# Substitutions in a minibinder against an HTH domain-containing protein

The target is an HTH domain-containing protein from Lachnospiraceae.

Target sequence: MDDLRNILPTGKSNAISARELAAKIGVSDRVLRDIVTEDRVKGIVICSSSAGYYLPANKDEIREFCNFMEKRAKHSFIAIQSALRALGEVEGQQTFIP

Starting binder sequence: SRKEFKSIDELLAYFIEEFGKALGEEYKTYVDEVAGVLRDLYEEYPNDKYIQVFANHIIKNAEDFKEFGPDDIEEIFKEVFAQ

All structures and effects on binding described here are computational predictions, not measurements.

## 1. Tyr27Lys/Tyr50Phe

Tyr27Lys/Tyr50Phe in the binder is predicted to disfavor binding. In the starting design, Tyr27 rests against target Ser50 and Tyr50 against target Leu87. The variant trades one ring for a flexible, charged chain and strips the hydroxyl from the other. It cannot be placed reliably on the target, and either substitution could be responsible. The starting design remains the running best.

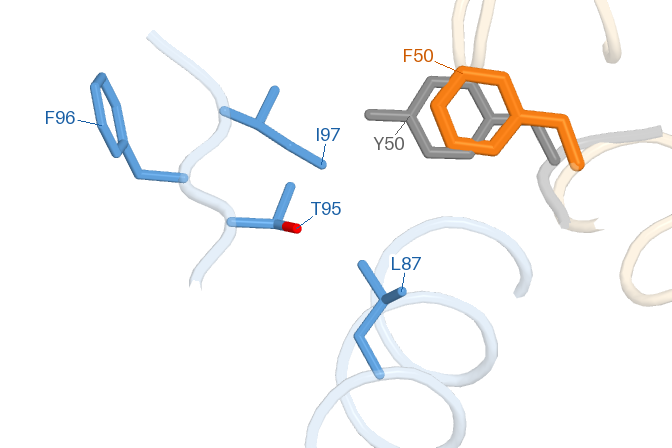
Tyr50Phe with target Leu87, Phe96 and Ile97, showing the old side chain in gray, the new one in orange and target residues in blue. Each close-up shows one of several predicted models, with close polar atoms joined by dashes; the text counts only contacts that most of the models share.

## 2. Asp40Arg/Val53Ala/Glu67Gln/Gln83Lys

As a variant of the running best, Asp40Arg/Val53Ala/Glu67Gln/Gln83Lys is predicted to be a weaker binder. Beforehand, Asp40 forms salt bridges with target Arg30 and Arg33, Glu67 pairs with target Lys71, and Val53 touches target Ser82; Gln83 has no steady partner. The variant's pose is uncertain. Removing acids that face basic residues is a plausible cause, though no substitution is isolated.

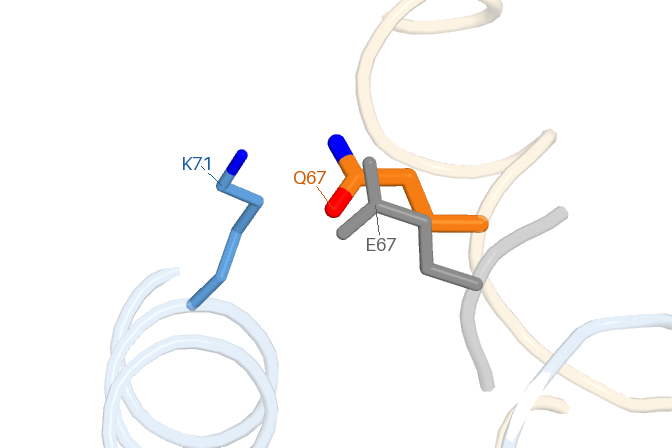
Glu67Gln with target Lys71.

## 3. Asp40Trp

The Asp40Trp change is computed to be about neutral for binding and is not kept. Tryptophan still lies against target Arg30 but cannot form the aspartate's salt bridges. That arginine also switches its ionic partner from binder Glu43 to Glu74. The charge at binder position 40 therefore seems dispensable, at least when packing remains and another acid can compensate.

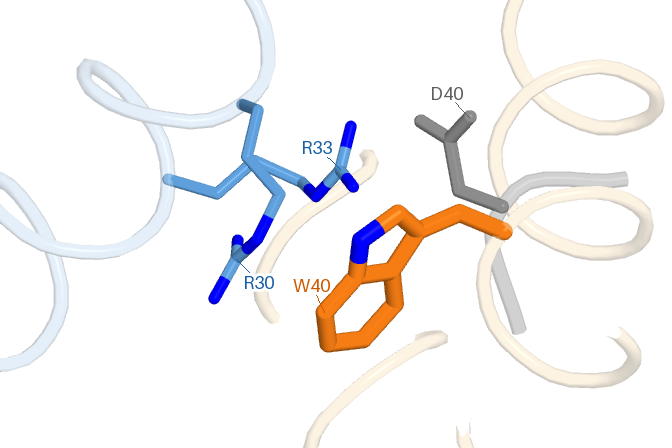
Asp40Trp with target Arg30 and Arg33.

## 4. Asp71Ile/Glu74Asp

If the binder acquires Asp71Ile/Glu74Asp, the complex is expected to be far more stable, and this variant becomes the running best. Asp71, in helix 4, sits against target Arg33, Val36 and Tyr53. Isoleucine keeps that packing while giving up a salt bridge to target Arg40 and a hydrogen bond to the tyrosine. A valine, an aromatic ring and an arginine's aliphatic stem make a largely nonpolar site, which probably suits isoleucine better than a carboxylate that must shed water.

The shorter Asp74 still touches target Arg33 but loses its salt bridge, and it no longer sits close to the like charge of target Asp34. Meanwhile, binder Glu75 gains salt bridges to target Arg40 and Arg72. The credit cannot be divided between the two substitutions.

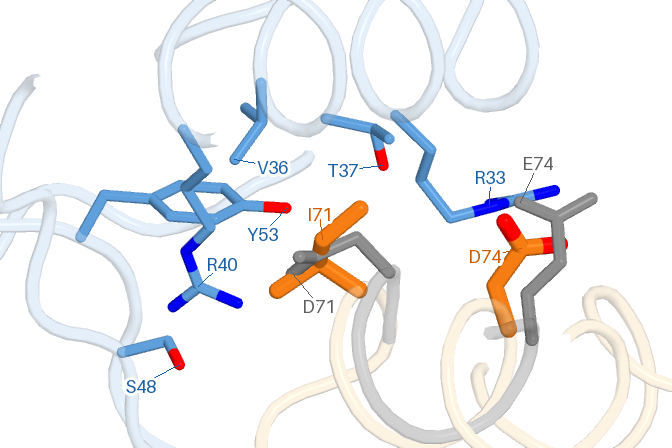
Asp71Ile/Glu74Asp with target Arg33, Val36, Arg40 and Tyr53.

## 5. Ile76Met

Ile76Met, within the binding region, is predicted to favor binding and is carried forward. In the running best, Ile76 of helix 4 leans only on target Arg72, whereas methionine also reaches target His75. Its longer, unbranched chain probably fits the space beside these residues better.

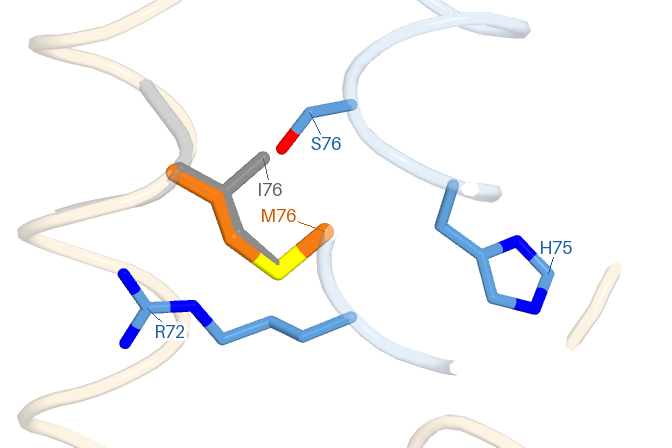
Ile76Met with target Arg72, His75 and Ser76.

## 6. Tyr30Lys/His57Phe/Asp72Ile/Met76Ile

Compared with the running best, Tyr30Lys/His57Phe/Asp72Ile/Met76Ile is modelled as a far weaker binder, with no dependable pose. Asp72 normally pairs with target Arg40 and Arg72 and hydrogen-bonds to target Ser48, none of which isoleucine can do. The variant also removes the Tyr30 ring from target Ser50, takes away the His57 side chain that hydrogen-bonds to target His75, and reverses the previous gain. Losing the Asp72 network is a likely contributor.

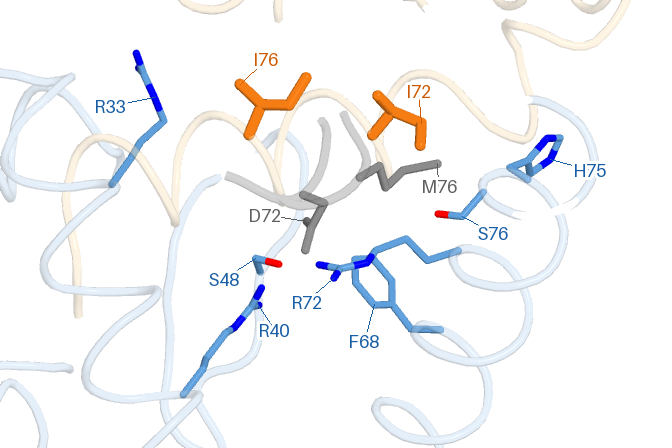
Asp72Ile/Met76Ile laid onto the earlier pose, with target Arg40, Ser48, Arg72 and His75.

## 7. Tyr27Arg/Asp74Glu

The Tyr27Arg/Asp74Glu change is predicted to hurt binding greatly and is set aside. Tyr27 has no steady target contact in the running best, and Asp74 lies against target Arg33. No reliable complex emerges for the variant, and these modest contacts do not explain so large a loss.

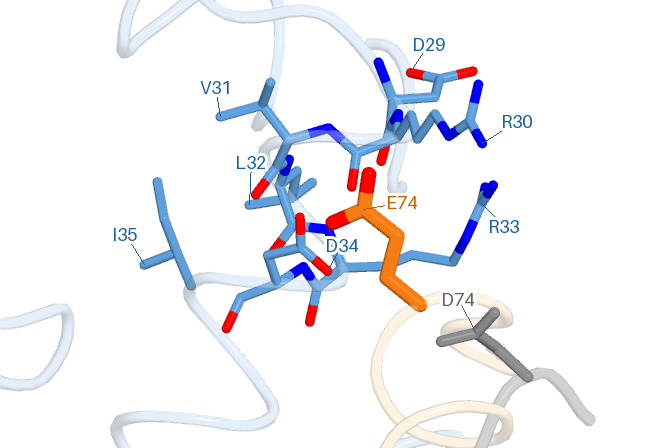
Asp74Glu laid onto the earlier pose, with target Arg30, Arg33 and Asp34.

## 8. Lys66Ser/Glu67Gly/Gly69Ala/Phe81Ile

With Lys66Ser/Glu67Gly/Gly69Ala/Phe81Ile, the complex is expected to be far less stable. Ser66 and Gly67 make backbone hydrogen bonds with target Ser50, but the salt bridge from Glu67 to target Lys71 disappears. Ala69 only grazes the target, as glycine does, and Ile81 loses the phenylalanine's contact with target Ala83. The new hydrogen bonds apparently cannot offset these losses, and glycine may also loosen the end of helix 3.

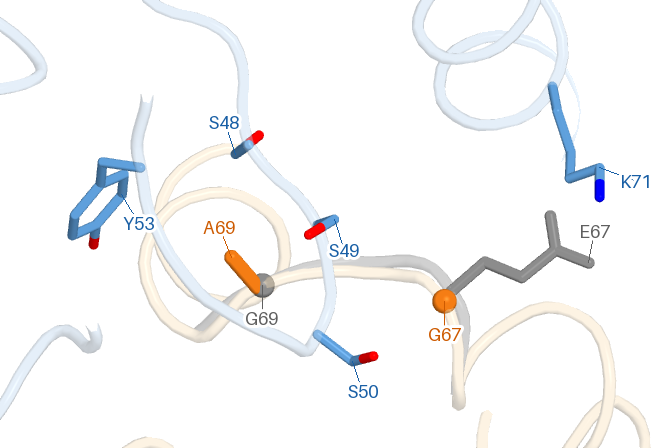
Glu67Gly/Gly69Ala with target Ser48, Ser49, Ser50 and Lys71.

## 9. Glu75Arg

Glu75Arg, within the binding region, is predicted to disfavor binding strongly. Glu75 projects from helix 4 to hydrogen-bond with target Thr37 and bridge target Arg40 and Arg72. Reversing its charge would put a cation between two others, and the variant finds no convincing pose. Because the substitution comes alone, it is good evidence that this site disfavors arginine, probably through repulsion and lost salt bridges.

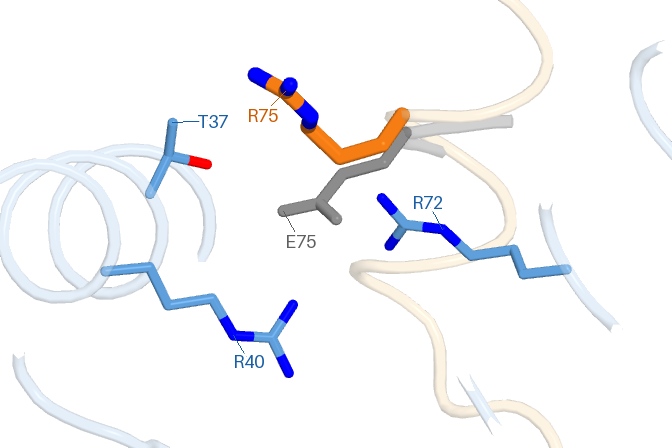
Glu75Arg with target Thr37, Arg40 and Arg72.

## 10. Glu33Lys/Phe68Tyr/Ile71Leu/Asp74Glu

As a variant of the running best, Glu33Lys/Phe68Tyr/Ile71Leu/Asp74Glu is computed to bind far more weakly. Beforehand, Glu33 just brushes target Ala18, binder Phe68 nestles among target Phe68, Lys71, Arg72 and His75, and Ile71 and Asp74 both touch target Arg33. Leucine's different branching or the added positive charge might matter, but the new pose is too uncertain to tell.

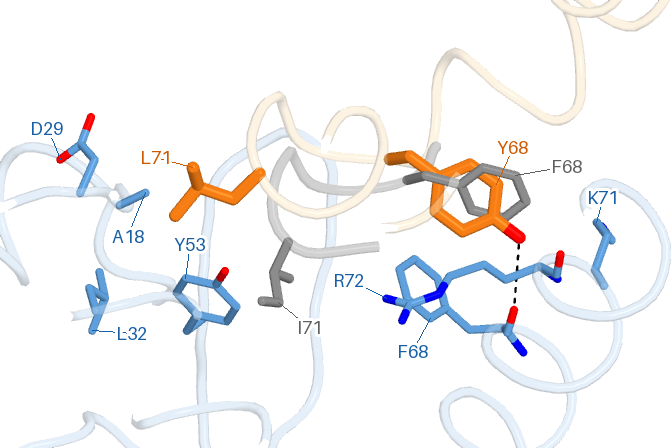
Phe68Tyr/Ile71Leu with target Tyr53, Phe68, Lys71 and Arg72.

## 11. Phe65Gln/Gly69Thr/Glu79His/Phe81Ile

The Phe65Gln/Gly69Thr/Glu79His/Phe81Ile change is predicted to hurt binding severely. It removes the rings that meet target His75 and Ala83, along with Glu79, which pairs with target Arg72 and hydrogen-bonds to target Ser76. Threonine may also restrict the binder's loop at position 69. No trustworthy pose results, and any of these could contribute.

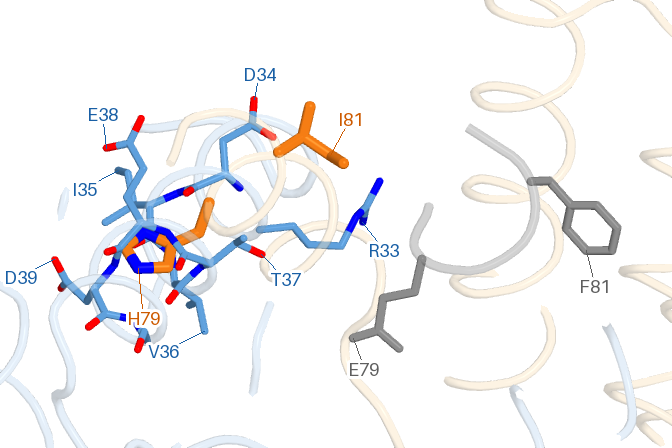
Glu79His/Phe81Ile laid onto the earlier pose, with target residues Arg33 through Arg40.

## 12. Val37Thr

Assuming the binder acquires Val37Thr, the complex is expected to be less stable. Both side chains reach from helix 2 to target Arg33, and binder Asp74 even gains a salt bridge to that arginine, so the contacts do not explain the decline. One possibility is that replacing a methyl with a hydroxyl is costly in a partly buried position.

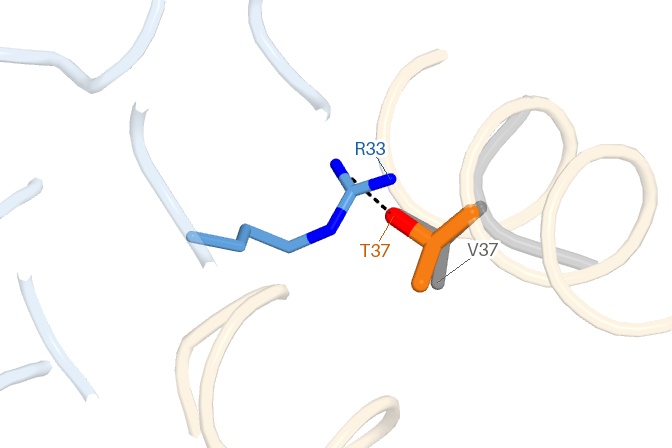
Val37Thr with target Arg33.

## 13. Ala22Gly/Tyr27Arg/Phe68Tyr/Asp74Glu

Ala22Gly/Tyr27Arg/Phe68Tyr/Asp74Glu is predicted to favor binding, and all four substitutions enter the running best. Tyr68, in the loop before helix 4, stays against target Phe68 and Arg72 but exchanges packing on target Lys71 and His75 for a hydrogen bond to the histidine. Glu74 regains the salt bridge to target Arg33. Arg27 only skims target Ser50, and position 22 still has no steady contact.

The binder also shifts, bringing Thr29 and Glu33 onto target Arg19 while His57 loses its hold on target His75 and Ile78. Three of these substitutions appear in variants 7 or 10, both predicted to bind far worse, so a poor combination need not condemn its members.

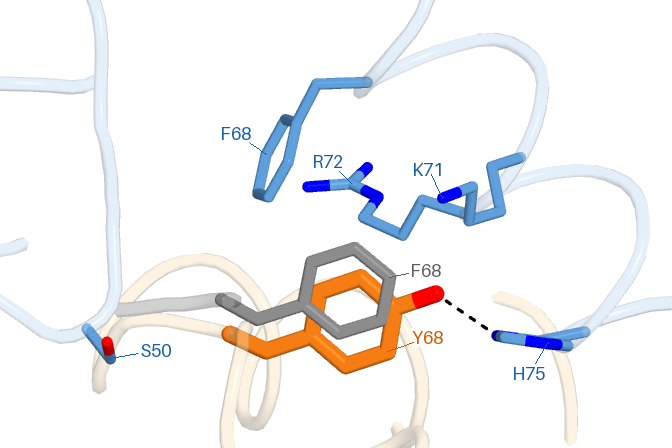
Phe68Tyr with target Phe68, Lys71, Arg72 and His75.

## 14. Lys3Ser/Asp64Glu/Tyr68Asn/Gly69Ala

Relative to the new running best, Lys3Ser/Asp64Glu/Tyr68Asn/Gly69Ala is modelled as a far weaker binder. Asn68 touches and hydrogen-bonds to target Arg72 but loses the tyrosine's contacts with target Phe68 and His75. The pose moves, binder Asp72 also leaves target Phe68, and Glu64 scarcely reaches target His75, where aspartate packs. Binder positions 3 and 69 make little contact either way. Loss of the aromatic ring is a plausible cause, although it is not tested alone.

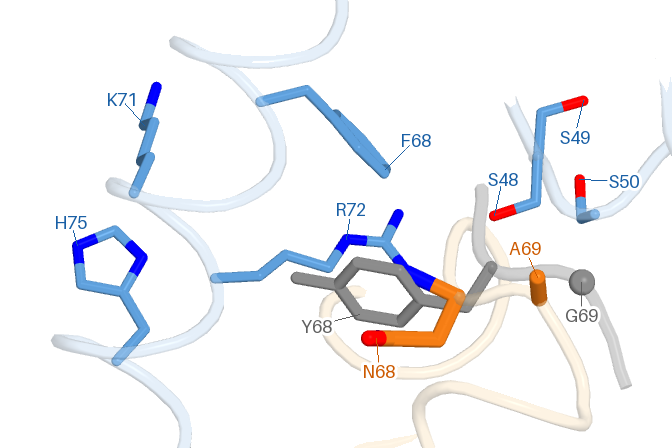
Tyr68Asn/Gly69Ala with target Ser50, Phe68, Arg72 and His75.

## 15. Thr29Asp/His57Asn/Ile71Met/Glu74Tyr

The Thr29Asp/His57Asn/Ile71Met/Glu74Tyr change is computed to hurt binding greatly, leaving the pose unresolved. In the running best, Thr29 meets target Arg19 and His57 meets target Ala79. Tyrosine cannot reproduce the salt bridge from Glu74 to target Arg33, and methionine may fit against target Val36 and Tyr53 less well than isoleucine. Their separate effects are unknown.

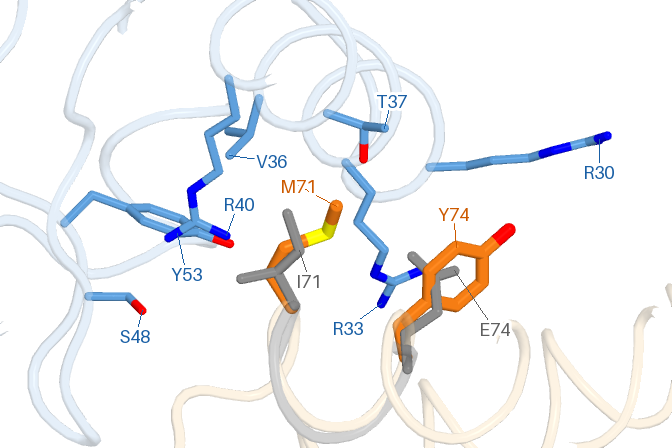
Ile71Met/Glu74Tyr with target Arg30, Arg33, Val36 and Tyr53.

## 16. Arg39Lys/Asp48Asn

If the binder acquires Arg39Lys/Asp48Asn, the complex is expected to be far less stable. Neither position contacts the target steadily before or after, so direct contacts offer no explanation. The pose does shift, pulling binder Thr29 off target Arg19 while other contacts form. The effect may be indirect, through the arrangement of helices 2 and 3, where these residues sit.

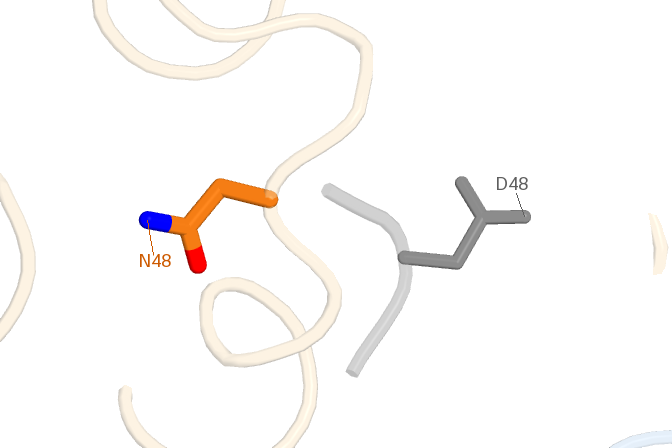
Asp48Asn with the old binder laid onto the new pose and no target residue near enough to draw.

## 17. Asp40Glu

Asp40Glu, within the binding region, is predicted to disfavor binding. Glutamate keeps the salt bridge to target Arg33 but no longer rests on target Arg30, and binder Val37 loses its contact with target Arg33. Tryptophan, about neutral in the earlier background of variant 3, keeps the Arg30 packing without any charge. Together, these results suggest that fit matters more here than negative charge alone.

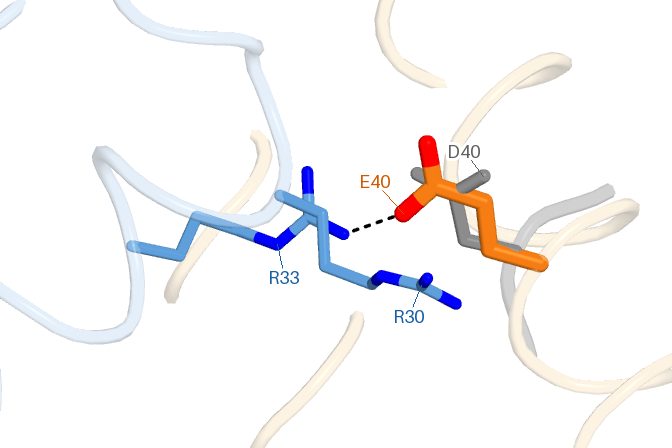
Asp40Glu with target Arg30 and Arg33.

## 18. Ser1Asn/Thr29Lys/Glu33Asn/Lys49Phe

As a variant of the running best, Ser1Asn/Thr29Lys/Glu33Asn/Lys49Phe is predicted to be a far weaker binder. Beforehand, Thr29 and Glu33 lie against target Arg19, with Glu33 hydrogen-bonding to its backbone, while Lys49 rests on target Leu87 and Ser1 hardly reaches the target. Adding a lysine and removing an acid beside that arginine may be unfavorable, but the variant yields no reliable pose to confirm it.

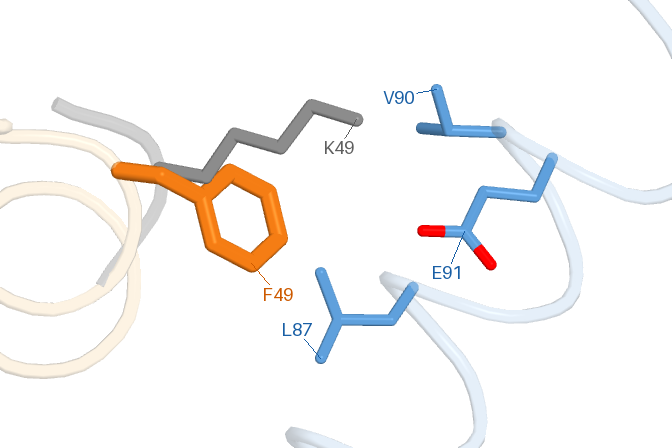
Lys49Phe laid onto the earlier pose, with target Leu87, Val90 and Glu91.

## What this target wants from a binder

The overall best is variant 13, predicted to bind far better than the start and with a confidently modelled interface. It carries Ala22Gly/Tyr27Arg/Phe68Tyr/Asp71Ile/Ile76Met, with position 74 back at its original glutamate.

Final binder sequence: SRKEFKSIDELLAYFIEEFGKGLGEERKTYVDEVAGVLRDLYEEYPNDKYIQVFANHIIKNAEDFKEYGPIDIEEMFKEVFAQ

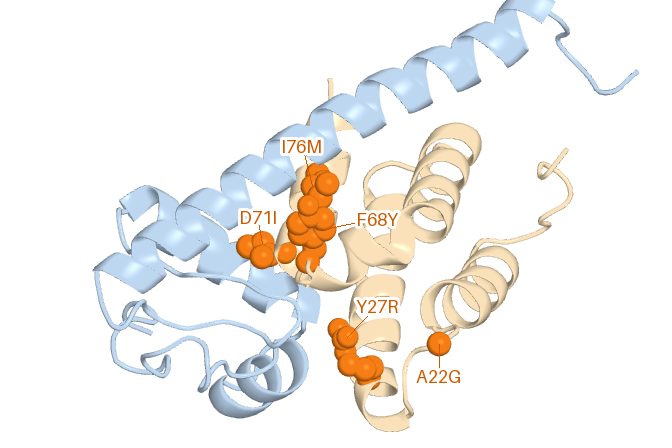
The final complex, with the target in pale blue, the binder in pale orange and side chains that differ from the start as orange spheres.

The predictions favor an interface centered on binder helix 4 and the loop before it. Acids at binder positions 72, 74, 75 and 79 meet the target's Arg33, Arg40 and Arg72, with the clearest evidence for Glu75. Among these acids, nonpolar side chains are favored: isoleucine at 71 against target Val36 and Tyr53, and methionine at 76 against target Arg72 and His75. The best design also keeps an aromatic ring at 68 against target Phe68, and Phe81 against target Ala83. On helix 2, the predictions prefer valine to threonine at 37 and aspartate to glutamate at 40.

The predictions argue against placing positive charge opposite the target's arginines, above all at binder position 75. Replacing binder Gly69 or removing the rings at 68 and 81 also accompanies large predicted losses, though only in combinations. Even conservative substitutions can weaken predicted binding, so each needs judging in the sequence that will carry it.